# Side-chain changes at a nanobody interface with an archaeal ASCH domain

The binder covers a stretch of β-strands and bordering loops on an archaeal ASCH domain-containing protein, where charged residues surround a few hydrophobic side chains. All structures and binding outcomes described here are computed, and none comes from an experiment.

Target sequence: MVRATPLFMVKKEVFEWIKTGQKTIELRKGKAKAGDHAVFQCGRSILRGEIISKNEGMLSTLLRNLDFKEVIPSANSIEEAIAYIRKLYGTPDGTFTAYRFSLAR

Starting binder, a 116-residue nanobody: EVQLVESGGGQVETGGSLRLSCQASGSTIRDYSTAWFRQRPGKEREFVATISSLNGITTYGSSVKGRFTISRDNAKSTVYLQMNSLKPEDTAVYYCYAVRGGDTSWGQGTQVTVSS

Predicted complex (target, then binder):
Amino acid sequence: MVRATPLFMVKKEVFEWIKTGQKTIELRKGKAKAGDHAVFQCGRSILRGEIISKNEGMLSTLLRNLDFKEVIPSANSIEEAIAYIRKLYGTPDGTFTAYRFSLAR
Amino acid sequence: EVQLVESGGGQVETGGSLRLSCQASGSTIRDYSTAWFRQRPGKEREFVATISSLNGITTYGSSVKGRFTISRDNAKSTVYLQMNSLKPEDTAVYYCYAVRGGDTSWGQGTQVTVSS
Repeated sequence: MVRATPLFMVKKEVFEWIKTGQKTIELRKGKAKAGDHAVFQCGRSILRGEIISKNEGMLSTLLRNLDFKEVIPSANSIEEAIAYIRKLYGTPDGTFTAYRFSLAR
Repeated sequence: EVQLVESGGGQVETGGSLRLSCQASGSTIRDYSTAWFRQRPGKEREFVATISSLNGITTYGSSVKGRFTISRDNAKSTVYLQMNSLKPEDTAVYYCYAVRGGDTSWGQGTQVTVSS
């Protein structure tokens, strides 16, 4: 039986980071979605992940408690990581969830 | 269901090393992503390290990166955590974790105490 599985649409740059193992944490606005699987999709391509942990919090707090390069590998500071996320998702206000994942078959 | 049993915990001085083992039984570990978590006194359980079932890529919590190494031996159904340069802040109960498509399992934990 298929459990609820978060689907994360991502741009090509992000998809490649996931594929190569540079990105291992996905940040999304809102409370944690149910499920222990994740699917990352870019166009017709997909990658599957096992969700290892979920942490809810304010964006800046989450990024200070994580290695921000695991979220945004191209960033050289937390400020750059926040700027990248703001471009993708708009205002950083409210609760975010950090989904730590491991690529799966 | 996979069953996990940790071992190798104990007391060690600051700067010392320990190697934890997590023996899996009841199922092959090949298709499971595996991880270590820890719970420090008065704190919530936190992520330490994980190793992918797909490609063996490892990642680490920021406080242990560069000091801890996760590995696994599929033939022995065992996951390891090599802990070097230990600090008092690493004192915790360490838990092994395995996941495969909704099939999850936790070990009972092993205590690590780092004295100053």

Numbering is sequential along each chain and follows no antibody scheme. Initially, the binder's framework residues Phe37 and Phe47 rest on target Ile52, CDR1 and CDR3 meet target Glu50, and CDR2 lies along the target's C-terminal segment, Leu103 to Arg105. Each variant alters the working design, the best so far, and is compared with it.

## CDR2 and the neighbouring CDR3 contact

The T59L variant is predicted to bind the target far less avidly than the working design, here the starting binder. Thr59 in CDR2 packs against target Thr24, whereas with leucine no reliable complex emerges. The site may suit a small, partly polar residue better than a longer hydrophobic one.

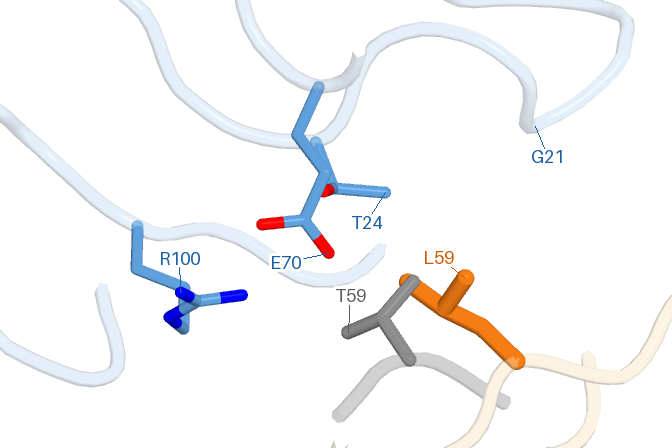
T59L beside target Gly21, Thr24, Glu70 and Arg100, with the old side chain in gray, the new one in orange and target residues in blue. Here and below, any dashes link polar atoms that lie close in one sampled model; only those that persist from model to model count as bonds in the text.

As modelled, T50V and G101Y together leave the binder holding the target more tightly. In CDR2, Thr50 only grazes target Ile52 and Ser102, while valine, similar in shape but nonpolar, packs on Ile52. In CDR3, the Gly101 backbone hydrogen bond to target Glu50 gives way to tyrosine packing on target His37. Binder Ile57 and Thr59 lose their packing on target Gly21 and Thr24. The new packing plausibly outweighs these losses, though neither change can be credited alone. Both enter the working design.

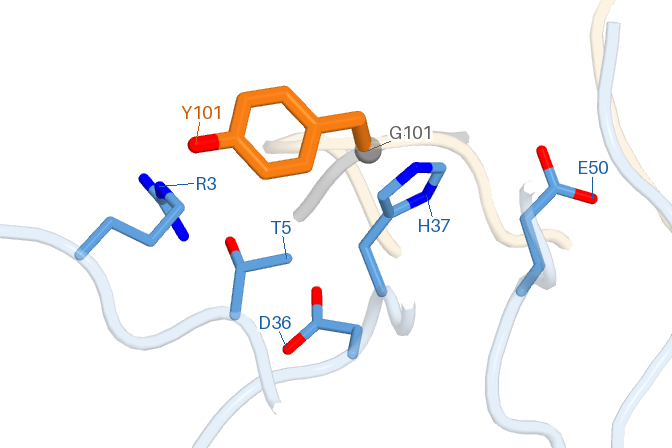
G101Y with target Arg3, Thr5, Asp36, His37 and Glu50.

The binder bearing L54W is predicted to stick to the target about as well as the working design. Either side chain at this CDR2 position lies against target Leu103, Ala104 and Arg105, although a backbone hydrogen bond with Leu103 disappears with tryptophan. The large ring apparently finds room without adding benefit, and leucine stays.

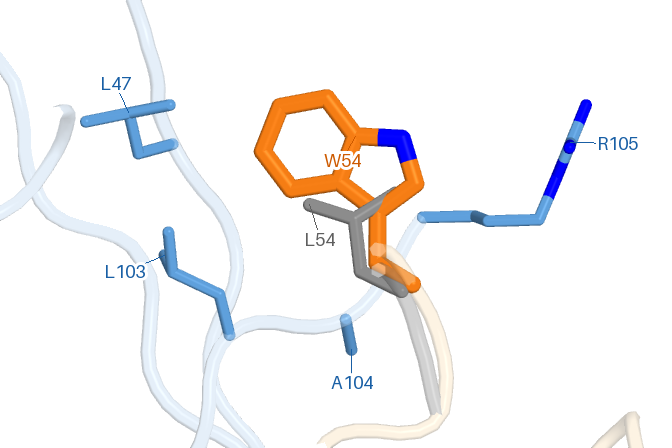
L54W with target Leu47, Leu103, Ala104 and Arg105.

The variant combining V50F and T59Q is expected to bind much less avidly than the working design. Binder Val50 packs on target Ile52, and Thr59 now only brushes target Thr24, Glu70 and Arg100. With both enlarged, the binder has no dependable placement. Crowding is a reasonable guess, but either change could be responsible.

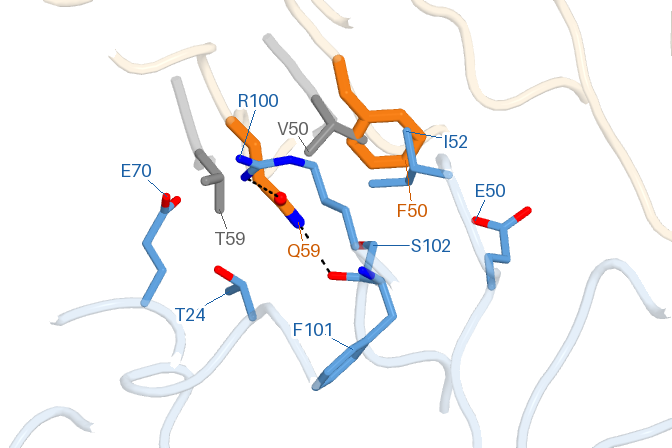
V50F and T59Q near target Thr24, Glu50, Ile52, Glu70, Arg100 and Ser102.

## The polar rim and the flanking loops

T104S is predicted to leave the binder attached just as tightly. Thr104 in CDR3 packs on target Asp36, and serine, one methyl group smaller, hardly reaches it. This contact seems to contribute little, and threonine is retained.

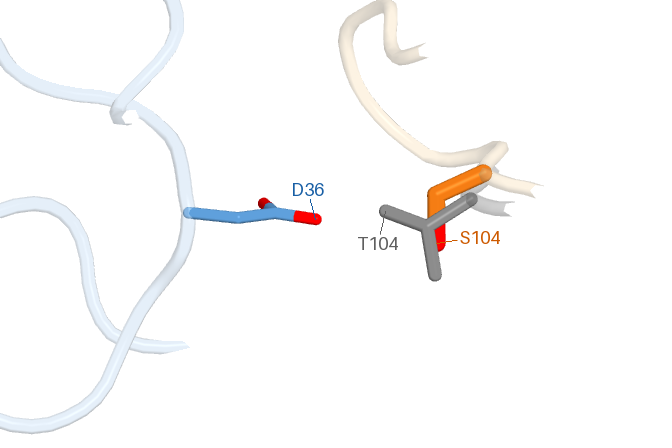
T104S beside target Asp36.

With D31N, the binder is expected to stick about as well as the working design. Asp31 in CDR1 forms a salt bridge with target Arg105, while neutral asparagine only skims Arg105 and target Glu50. Ion pairs at an exposed edge compete with water, which may explain why this one is dispensable. The change is not adopted.

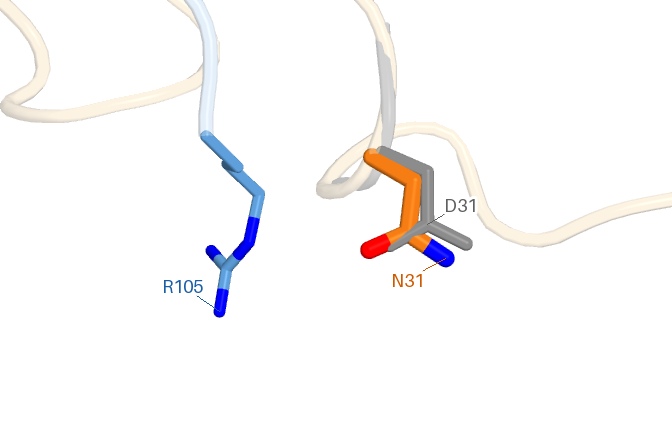
D31N beside target Arg105.

The variant carrying R100E and Y101F is predicted to bind far less avidly than the working design. Binder Arg100 in CDR3 lightly touches target Asp36 and Glu50, and its glutamate replacement lightly touches target His37 and Glu50. Phe101 keeps the tyrosine's packing on His37 and adds a backbone hydrogen bond to it. A negative charge near Glu50 could be repulsive, and the missing tyrosine hydroxyl could also matter, but the effects are not separated.

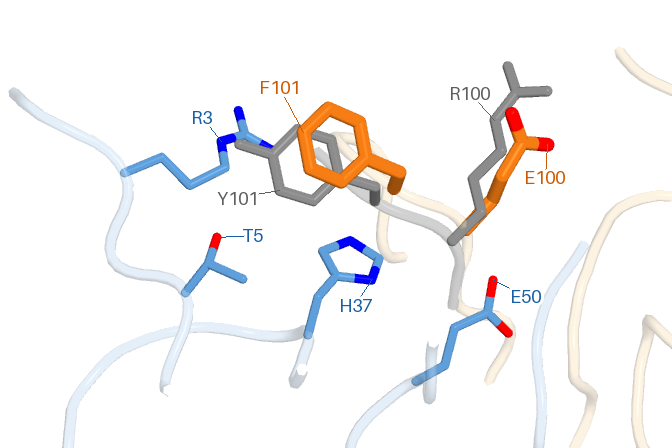
R100E and Y101F with target Arg3, Thr5, His37 and Glu50.

As modelled, I51P with G102D leaves the binder holding on much less tightly. Ile51 in CDR2 has only marginal contact with target Ser102, as does Gly102 in CDR3 with target Arg3 and Asp36. The variant yields no convincing complex. Such slight contacts do not explain the loss, but introducing proline and removing glycine both restrict the backbone and might distort the loops.

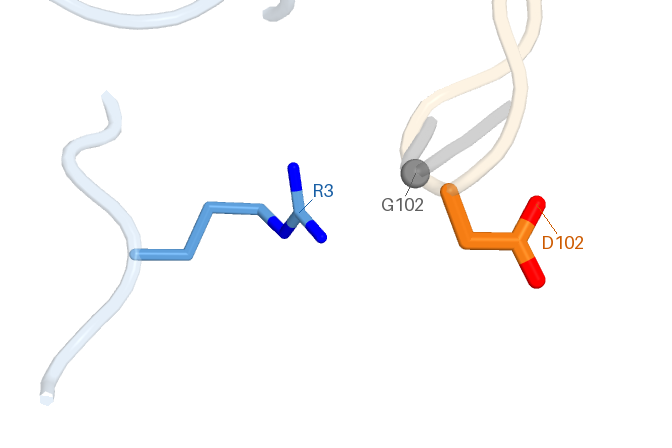
G102D near target Arg3, with the variant laid onto the earlier design's pose.

## The surface around target Arg105 and Glu50

The binder bearing S53P is predicted to stick better than the working design. Ser53 in CDR2 hydrogen-bonds to target Glu50, whereas proline packs on target Arg105 and hydrogen-bonds to it through the backbone. Binder Arg30 gains a backbone hydrogen bond to Arg105, Asp31 packs on that residue, and Ile57 returns to target Gly21. Binder Phe37 and Thr104 lose their packing on target Ser53 and Asp36, respectively. Proline may hold the loop in a shape that fits the target's C-terminus, and it is carried forward.

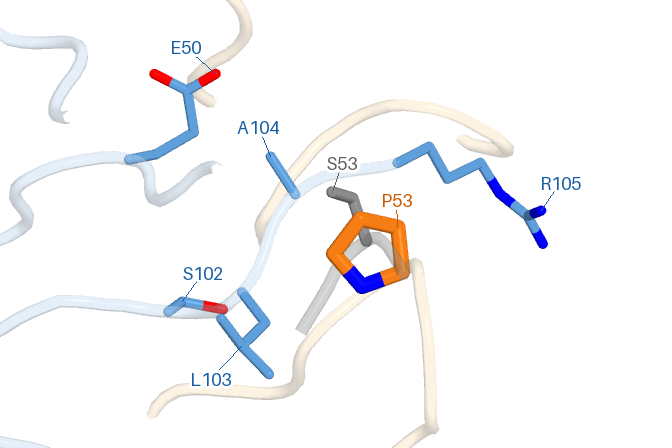
S53P with target Glu50, Ser102, Leu103, Ala104 and Arg105.

The R100H variant is predicted to bind more avidly than the working design. Both arginine and histidine make only glancing contact with target Glu50, so direct contacts do not account for the gain. The binder's adjacent Tyr101, however, now packs on target Arg48. A shorter, largely neutral neighbour may let that ring settle beside the positively charged Arg48. His100 joins the working design.

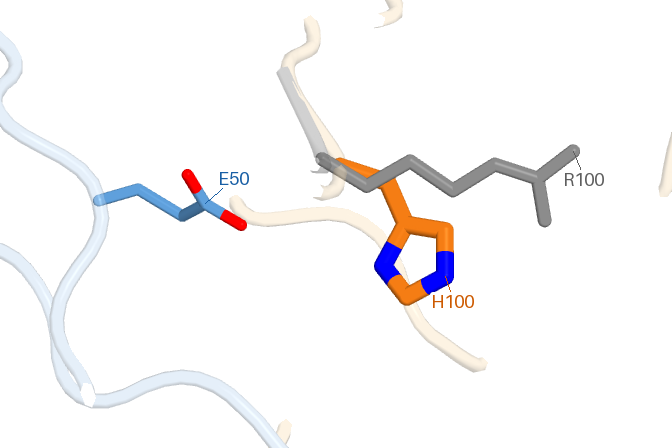
R100H beside target Glu50.

P53Q is expected to leave the binder gripping the target far less tightly. Glutamine hydrogen-bonds to the backbone of target Arg105 but lacks proline's packing there. Binder Asp31 also stops packing on Arg105, and Tyr101 on target Arg48. As with serine, a flexible polar residue appears to organise this region less well than proline, which remains.

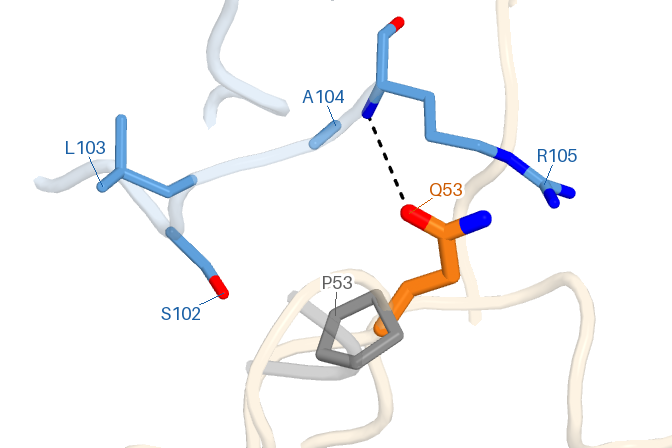
P53Q with target Ser102, Leu103, Ala104 and Arg105.

The binder bearing I57A and Y101F is expected to stick less well than the working design. Alanine in CDR2 keeps the contact with target Gly21. Phe101 keeps the packing on target His37 and the backbone hydrogen bond to target Glu50 that Tyr101 makes at this stage. It lacks the tyrosine's packing on target Arg48 and its hydroxyl bond to the Arg105 backbone, and binder Pro53 no longer packs on Arg105.

Elsewhere, binder Ser52 gains packing on target Leu103, while binder Asn55 and Thr59 gain hydrogen bonds to the target's Lys19 backbone and Glu70, respectively. These evidently do not compensate. The missing hydroxyl is a plausible cause, although the smaller side chain at 57 may contribute. Neither change is kept.

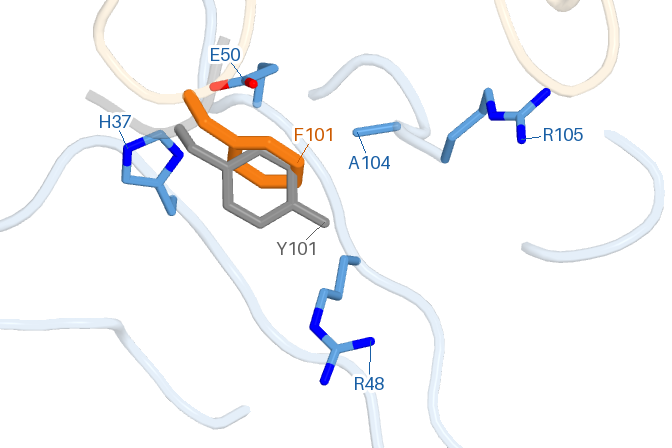
Y101F with target His37, Arg48, Glu50, Ala104 and Arg105.

## The strands bearing target Ile52 and His37

The V50Y variant is predicted to bind much less avidly than the working design. Binder Val50 packs on target Ile52, but with tyrosine no trustworthy arrangement is found. This single change suggests too little room for an aromatic ring, consistent with the earlier variant containing V50F.

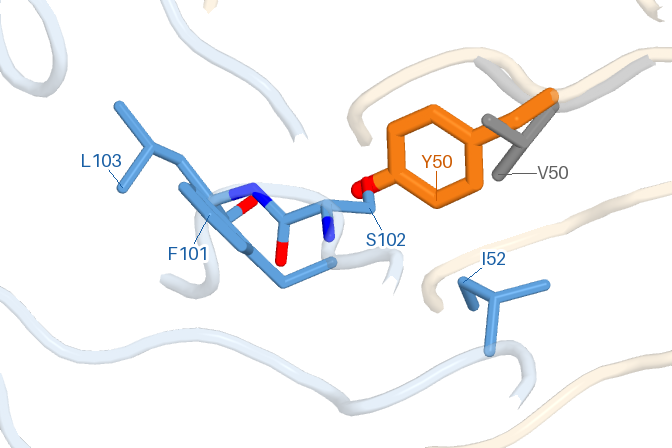
V50Y near target Ile52, Phe101, Ser102 and Leu103, with the variant laid onto the earlier design's pose.

Together, Y101N and T104V are computed to leave the binder bound far less tightly. Binder Tyr101 contacts target His37, Arg48, Glu50 and Arg105, whereas Thr104 scarcely meets target Asp36. The variant has no well-defined position on the target. Asparagine lacks the ring's surface and reach, making it the likelier cause, though valine is not tested alone.

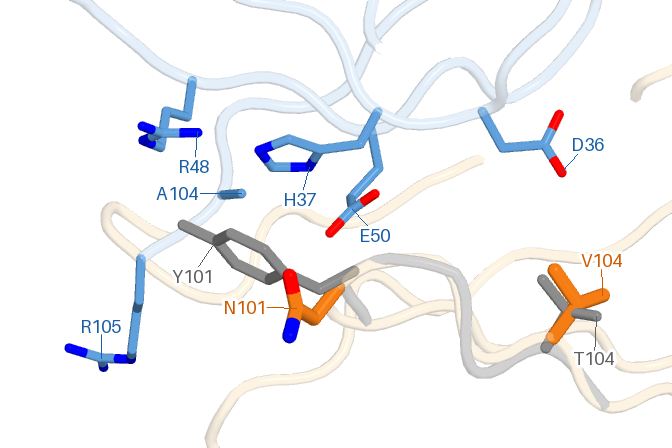
Y101N and T104V near target Asp36, His37, Arg48, Glu50 and Arg105, with the variant laid onto the earlier design's pose.

The binder bearing A35M is predicted to stick far worse than the working design. Ala35, at the end of CDR1, sits just within reach of target Ile52, and methionine gives no credible complex. The light contact may mark a narrow gap that a long side chain overfills.

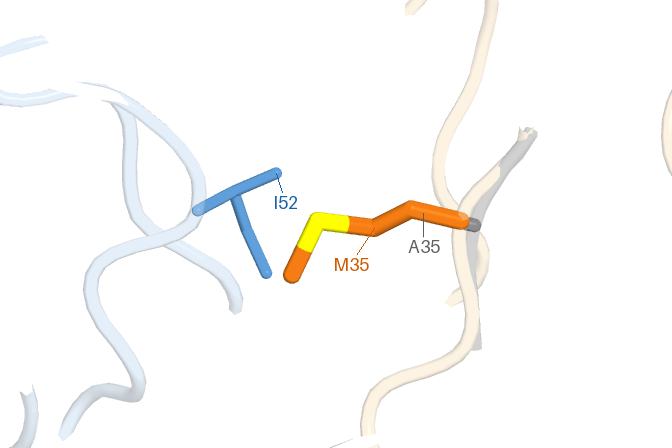
A35M beside target Ile52, with the variant laid onto the earlier design's pose.

The S33T variant is expected to bind far less avidly than the working design. Ser33 in CDR1 packs on target Glu50 and hydrogen-bonds to target Ser102. Threonine preserves the hydroxyl, yet the complex cannot be modelled reliably. Its extra methyl group may clash or turn the hydroxyl away from its partner.

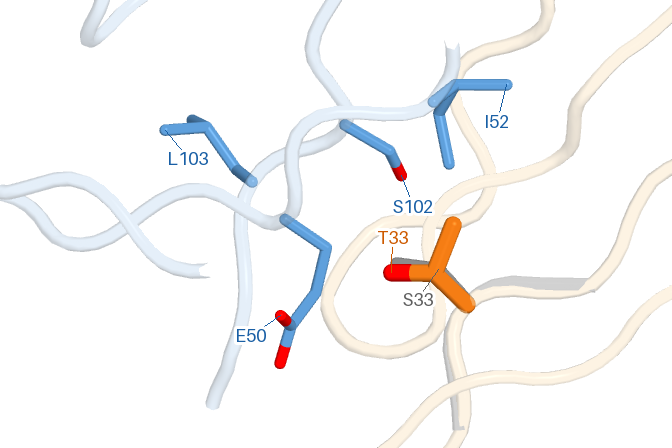
S33T near target Glu50, Ile52, Ser102 and Leu103, with the variant laid onto the earlier design's pose.

## The interface as a whole

The best design carries T50V, S53P, R100H and G101Y. It is predicted to bind far better than the starting binder, with a confidently modelled interface.

Final sequence: EVQLVESGGGQVETGGSLRLSCQASGSTIRDYSTAWFRQRPGKEREFVAVISPLNGITTYGSSVKGRFTISRDNAKSTVYLQMNSLKPEDTAVYYCYAVHYGDTSWGQGTQVTVSS

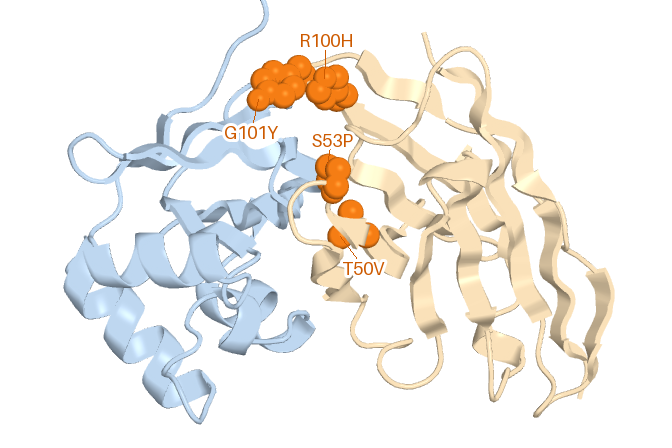
The whole final complex, with the target in pale blue, the binder in pale orange and side chains that differ from the start as orange spheres.

The predictions favor a binder that covers target Ile52 with hydrophobic side chains: a compact valine at 50 alongside Phe37 and Phe47, which are never varied. They favor proline at binder position 53 against target Arg105, and tyrosine at 101, whose ring meets target His37 and Arg48 while its hydroxyl reaches the Arg105 backbone. Histidine is preferred to arginine at binder position 100, and a small serine at 33 suits the space by target Glu50 and Ser102.

The periphery appears more forgiving, with tryptophan at binder position 54, asparagine at 31 and serine at 104 making little predicted difference when tried. The predictions argue against extra bulk at binder positions 33, 35, 50 and 59, and against replacing Pro53 with a flexible polar residue. Removing the ring or hydroxyl of Tyr101, placing glutamate at 100, and restricting the backbone at 51 or 102 also look unfavorable, although that evidence comes only from paired changes.